Client: The target is the plasmid stabilization system protein ParE from Verrucomicrobiaceae.

Target sequence: MVYHRLVQADLDQAWHYYEDASAGLGDQFFAEFLEMIAAIQRHPQRWGFASRGRRLAQFKRFPYKKMLYRVEAERIKVLVVKHQKRRPSYGDGRY

Starting nanobody: DVQLQASGGGSVQAGGSLRLSCVASQNISRFDIVGWYRQVPGSQRERVALIFGSRAYYAGSVEGRFTISRDNAKNSIYLQMNNLKPEDSAVYYCRADSDGIYWGQGTQVTVSS

The predicted pose of the binder on its target:
Amino acid sequence: MVYHRLVQADLDQAWHYYEDASAGLGDQFFAEFLEMIAAIQRHPQRWGFASRGRRLAQFKRFPYKKMLYRVEAERIKVLVVKHQKRRPSYGDGRY
Amino acid sequence: DVQLQASGGGSVQAGGSLRLSCVASQNISRFDIVGWYRQVPGSQRERVALIFGSRAYYAGSVEGRFTISRDNAKNSIYLQMNNLKPEDSAVYYCRADSDGIYWGQGTQVTVSS
Repeated sequence: MVYHRLVQADLDQAWHYYEDASAGLGDQFFAEFLEMIAAIQRHPQRWGFASRGRRLAQFKRFPYKKMLYRVEAERIKVLVVKHQKRRPSYGDGRY
Repeated sequence: DVQLQASGGGSVQAGGSLRLSCVASQNISRFDIVGWYRQVPGSQRERVALIFGSRAYYAGSVEGRFTISRDNAKNSIYLQMNNLKPEDSAVYYCRADSDGIYWGQGTQVTVSS
């Protein structure tokens, strides 16, 4: 599992947003992110395609957030963590 | 396979300090996520601290008291635990994420009042 260099910024923004809303909520969001990573590692094709060979995983407890990832020959790459209302092209330059 | 060996646990009185160490069998610079979890009997493992990239994330119950660090040259992950409380008593596990999720064997921390 590898991560695009901008995914840290995506997660930092989400973490701070949820912590500002309620203390501890950012930690719960990060916990679900890690659960989704484990699910993807066990079943890389668990979520369906969005576009450009990328798969779209939606958070359950934080349903306004989505994750884009790609299954590559030797690795799984997390590309984007974004708000659902972001333009569909947000993060398209990430590869 | 990656092997993680945790050490540095022990018994300490409340207000004391401990430093946990976790040594990896492979170069830890390849891991985007490293961290520490803890578990008391009958409960799920809970996150204590993680490093993702250049940023550390802490559980609210330990923020300001615990510091996670990594030393890529020594293939090691550290947890400095200050101002320990009885509720910090647990088995502490190190974790590393890469092509899989890897766990250390755990090290016991016991804090007496």

Consultant: All the structures and binding effects here are computed predictions, not measurements.

Client: The first step puts S54T in the binder's CDR2 loop and D99E and G100R in CDR3, numbering each chain sequentially. What happens?

Consultant: The set is predicted to be neutral, so the start remains the best design so far. The start has no reliable modelled position on the target. In the variant, T54 only grazes target Q8, E99 brushes target M1 and V2, and R100 just reaches M1. Such glancing contacts seem to add little.

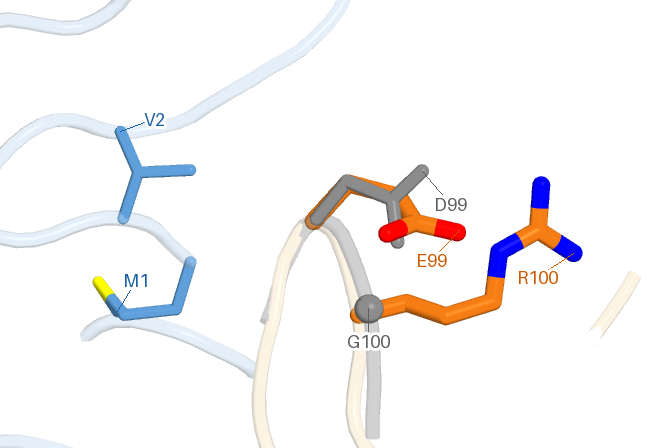
D99E and G100R near target M1 and V2, with the old binder laid onto the new pose; old side chains are gray, new ones orange and target residues blue. Each close-up shows one of several predicted models, with close polar atoms joined by dashes; only those that persist from model to model count as bonds in the text.

Client: What about I33L in CDR1, with F52M and Y57E in CDR2?

Consultant: That ranks about level with the start and is set aside. Two aromatic rings give way to a flexible hydrophobic chain and an acid, but the placement stays too uncertain to assign contacts.

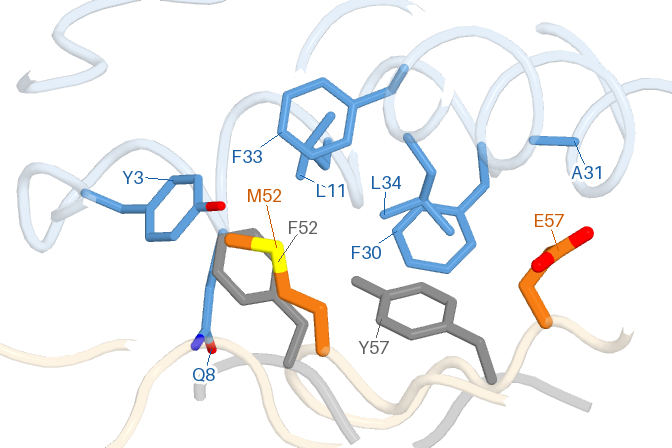
F52M and Y57E, with target residues including Y3, L11, F30 and L34.

Client: And L50W in CDR2 with G100D?

Consultant: The pair is predicted to be deleterious and is dropped. It adds bulk to CDR2 and charge to CDR3, with no dependable interface to show whether either is responsible.

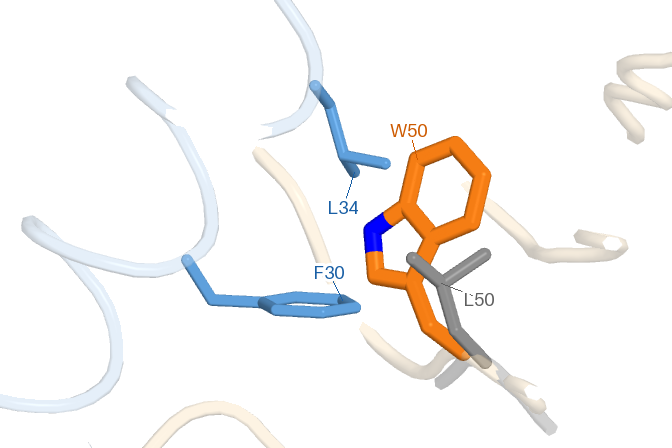
L50W with target F30 and L34.

Client: How do I33P, F52Y and the CDR3 substitution S98T fare?

Consultant: They rank lower than the start. Proline restricts the backbone, tyrosine adds a hydroxyl and threonine adds a methyl branch, but the binding geometry remains unresolved, and so does the cause.

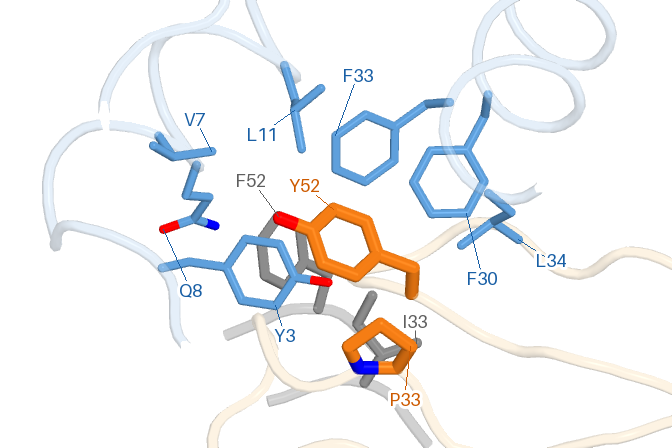
F52Y and I33P, with target residues including Y3, L11, F30 and L34.

Client: Next are L50F, Y57L and G100S.

Consultant: This variant is predicted to bind more weakly than the start. CDR2 gains a ring at one position and loses one at another, and the nanobody still finds no convincing place on the target.

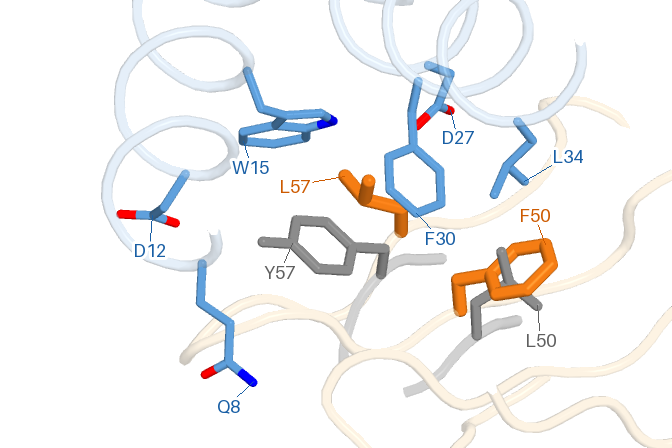
Y57L and L50F, with target residues including D12, W15, F30 and L34.

Client: What do S54H and R55E in CDR2 do alongside D99V?

Consultant: They are predicted to destabilize the complex. One charge is reversed and another removed, but without a trustworthy pose the loss cannot be tied to any target residue.

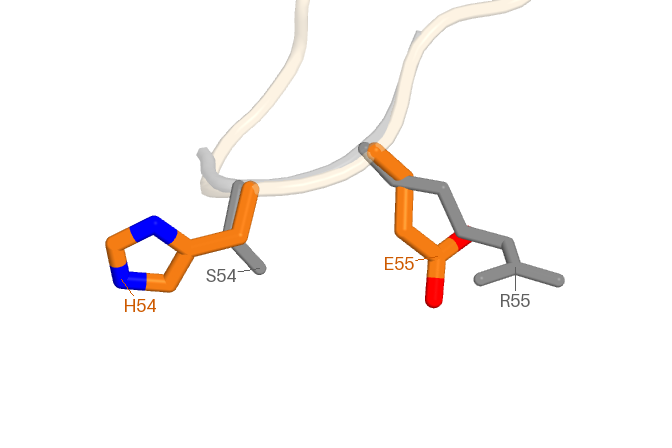
R55E and S54H, with the old binder laid onto the new pose and no target residue near enough to draw.

Client: And G53E and Y57G in CDR2, with S98V?

Consultant: That ranks lower too, leaving the start as the best design so far. Moving a glycine could change how CDR2 bends, though there are no reliable contacts to explain the result.

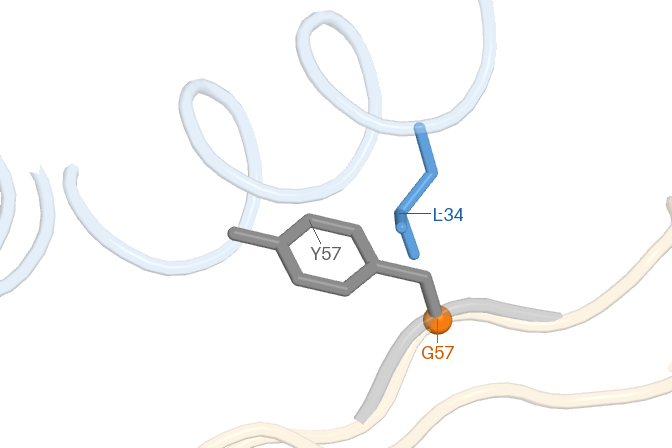
Y57G near target L34, with the old binder laid onto the new pose.

Client: What comes of D32W and V34L in CDR1, together with F52L?

Consultant: The variant ranks far higher and becomes the best design so far. Where the start has no settled pose, there is now a defined interface. Binder W32 lies against target Y3, Q8 and L11, and binder L52 rests on target F30. The binder's L34 makes no consistent contact with the target.

Replacing a small acid with a broad indole ring plausibly suits this patch, since tryptophan can cover nonpolar surface where burying aspartate would be costly. Leucine likewise offers a hydrophobic partner for a phenyl ring. The three substitutions arrive together, however, so none can take the credit alone.

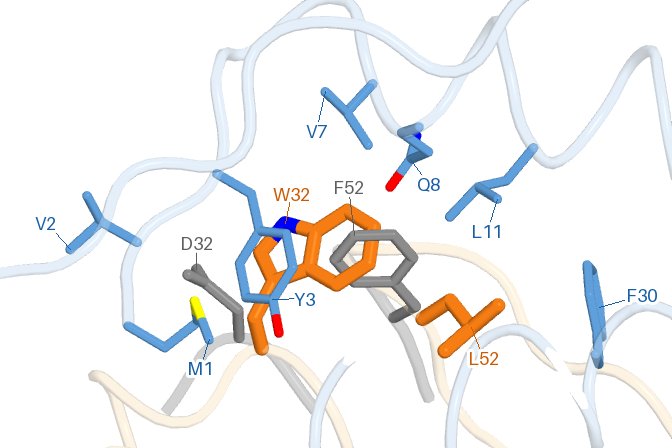
F52L and D32W, with target residues including Y3, Q8, L11 and F30.

Client: From that design, what about S54D with I101V in CDR3?

Consultant: The pair is predicted to be beneficial, and both are carried forward. Like the serine before it, binder D54 hydrogen-bonds to target Q8, including through the backbone. Binder I101 sits against target A38, whereas the shorter V101 only skims A38 and Q41. With similar hydrogen bonding and lighter packing, the contacts don't account for the gain.

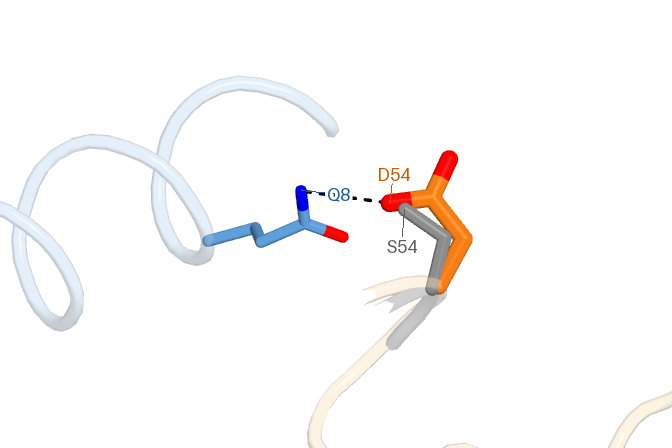
S54D beside target Q8.

Client: How does S98A with D99N compare?

Consultant: It is predicted to be neutral and isn't adopted. Binder residue 98 keeps its backbone hydrogen bond to target Q41, which suggests that the serine hydroxyl is dispensable. Residue 99 only brushes Q41, whether it is an acid or an amide.

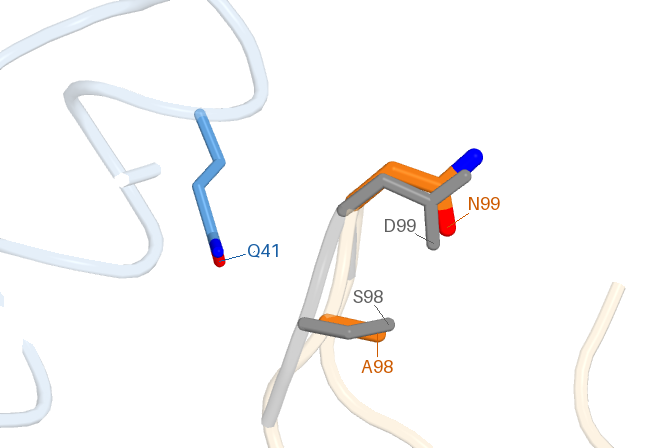
S98A and D99N beside target Q41.

Client: Suppose D99N is paired with R55A instead.

Consultant: The ranking hardly moves, so the best design so far stands. Binder R55 lies against target Q8 and D12 and forms a salt bridge with D12, while A55 retains only the packing against Q8. N99 lightly touches target M1 as well as Q41. The salt bridge may be worth little overall, as often happens when water competes for the charges.

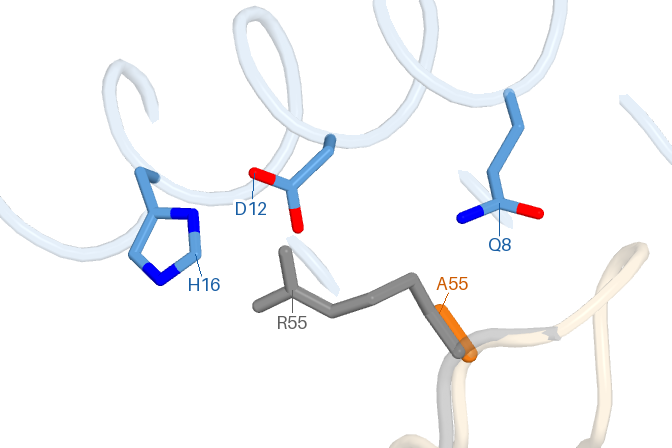
R55A with target Q8, D12 and H16.

Client: What happens with W32F, R55Y and G100P?

Consultant: They are predicted to destabilize the complex severely and are rejected. Beforehand, binder W32 spans target Y3, V7, Q8 and L11, R55 pairs with target D12, and G100 grazes target Q41. Afterwards, the nanobody can no longer be placed reliably. Phenylalanine may be too small to cover the tryptophan's patch, but proline could also distort CDR3, or tyrosine could fit poorly at 55. This step cannot separate those possibilities.

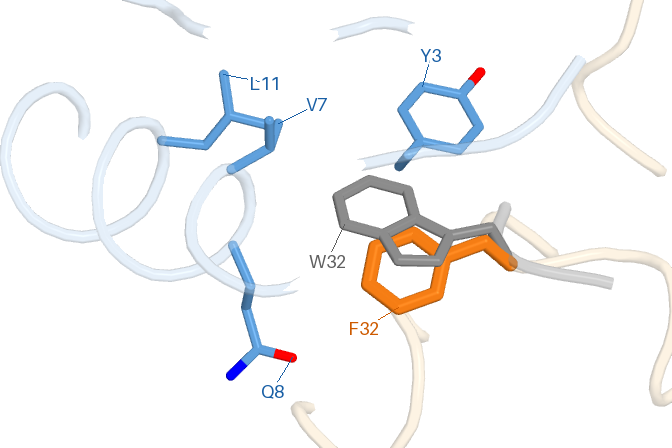
W32F with target Y3, V7, Q8 and L11, the variant laid onto the earlier design's pose.

Client: And R55A combined with S98A?

Consultant: Predicted binding is essentially unchanged, and the variant is set aside. A55 again gives up target D12 while staying against Q8, and A98 preserves the backbone bond to target Q41. This supports the idea that neither original side chain is essential.

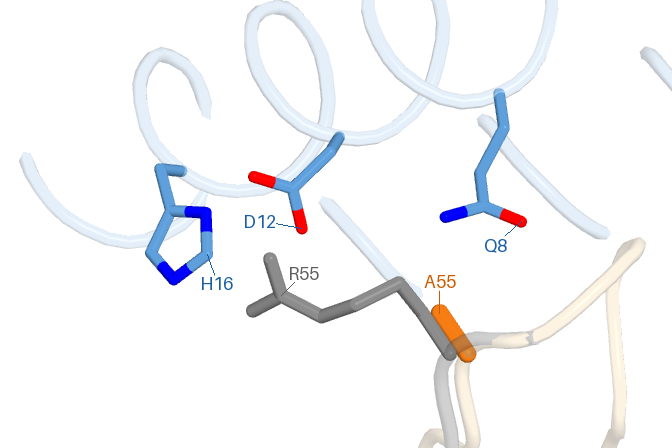
R55A beside target Q8, D12 and H16.

Client: What about R55A and D99N with Y58L in CDR2?

Consultant: This combination is predicted to bind more tightly and becomes the best design so far. A55 and N99 make the same contacts as in their earlier, neutral pairing, so the difference points to Y58L, at least in their company.

Binder Y58 is in marginal contact with target W15 and D27, and L58 only with D27. Meanwhile, the binder's framework residue R47 trades its packing and salt bridge with target D27 for a hydrogen bond to that residue's backbone. Removing the bulky ring may let this edge of the interface settle differently, since leucine itself adds no new contact.

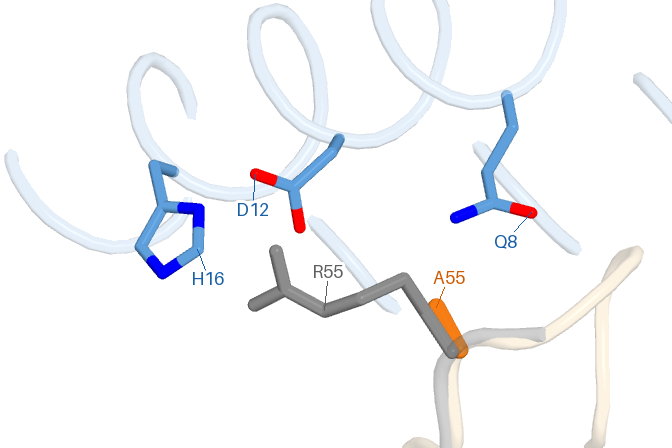
R55A, shown with target Q8, D12 and H16.

Client: With those three in place, how do F31I in CDR1 and S98A do?

Consultant: They rank about the same and aren't kept. Neither phenylalanine nor isoleucine at binder position 31 has a lasting contact with the target, and alanine at 98 again maintains the backbone bond to target Q41.

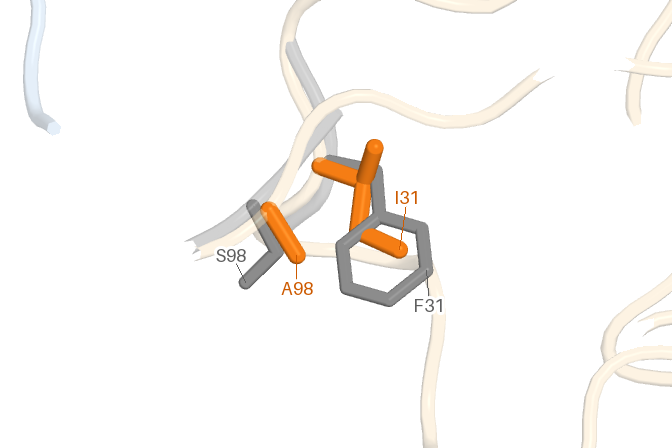
S98A and F31I, with no target residue near enough to draw.

Client: And L58G with S98D?

Consultant: The predicted effect is neutral, so L58 and S98 stay. G58 grazes target D27 as leucine does, and D98 keeps the backbone bond to target Q41. Elsewhere, binder L52 gains packing against target L11, and binder G60 gains a backbone hydrogen bond to D27, without lifting the rank. Tolerance of glycine suggests that the earlier benefit at 58 has more to do with losing tyrosine than with gaining leucine.

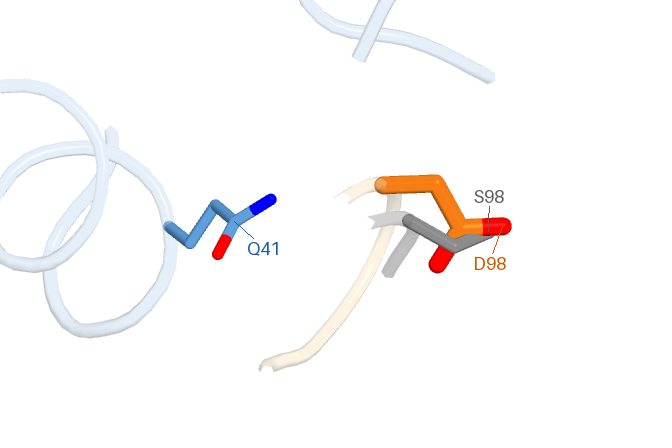
S98D beside target Q41.

Client: What do A55S, Y57F and G100H give?

Consultant: They are predicted to be strongly deleterious and are discarded. In the best design so far, binder Y57 hydrogen-bonds to target D12 and nestles against W15 and F30, A55 rests on target Q8, and G100 brushes target Q41. The variant has no dependable pose. Phenylalanine keeps the ring but lacks the hydroxyl, so losing the bond to D12 is a plausible cause. A polar serine at 55 or a bulky histidine at 100 could also be responsible.

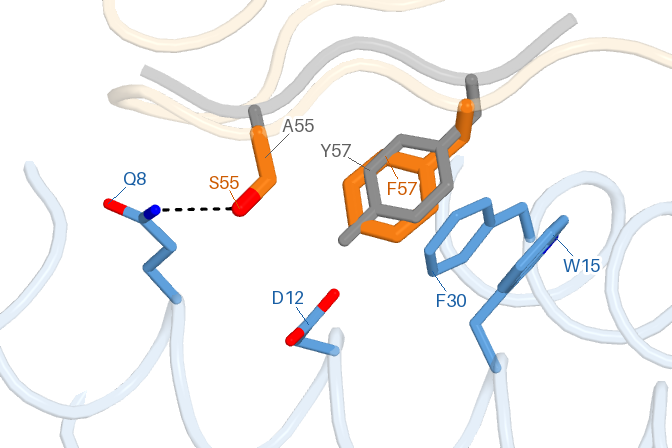
Y57F and A55S with target Q8, D12, W15 and F30.

Client: Which design is best overall?

Consultant: The one carrying D32W, V34L, F52L, S54D, R55A, Y58L, D99N and I101V. It ranks far higher than the start, and its interface is predicted with confidence.

Final sequence: DVQLQASGGGSVQAGGSLRLSCVASQNISRFWILGWYRQVPGSQRERVALILGDAAYLAGSVEGRFTISRDNAKNSIYLQMNNLKPEDSAVYYCRADSNGVYWGQGTQVTVSS

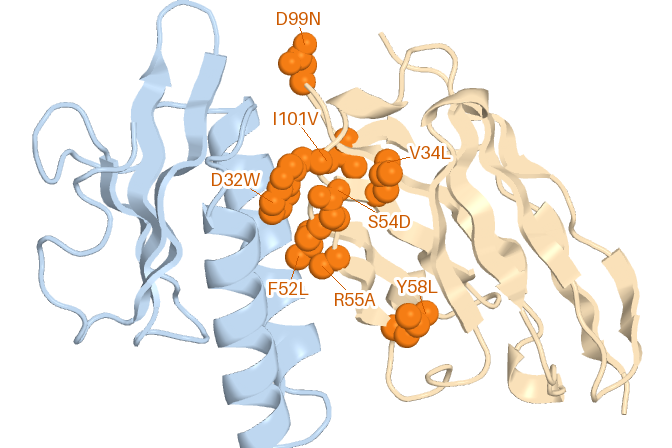
The whole final complex, with the target pale blue, the binder pale orange and side chains that differ from the start as orange spheres.

Client: So what does this target want from a binder?

Consultant: The predictions favor hydrophobic coverage of a mostly helical surface, supported by hydrogen bonds. A large aromatic, tryptophan, at binder position 32 covers target Y3, V7, Q8 and L11. The binder's aliphatic I33, L50 and L52 share the patch formed by target F30 and L34. Tyrosine at 57 offers both a ring for target W15 and F30 and a hydroxyl for D12, while framework R47 reaches target L34 and the backbone of D27.

Binder positions 54 and 98 make backbone hydrogen bonds to target Q8 and Q41 respectively, and 98 accepts serine, alanine or aspartate. Alanine suffices at 55, without a salt bridge, and something smaller than tyrosine appears preferable at 58.

The predictions argue against combinations that shrink W32 or strip the hydroxyl from Y57. Both of those large losses also alter position 55 and replace G100, so the individual causes remain uncertain, and the cautious choice is to keep W32, A55, Y57 and G100 together.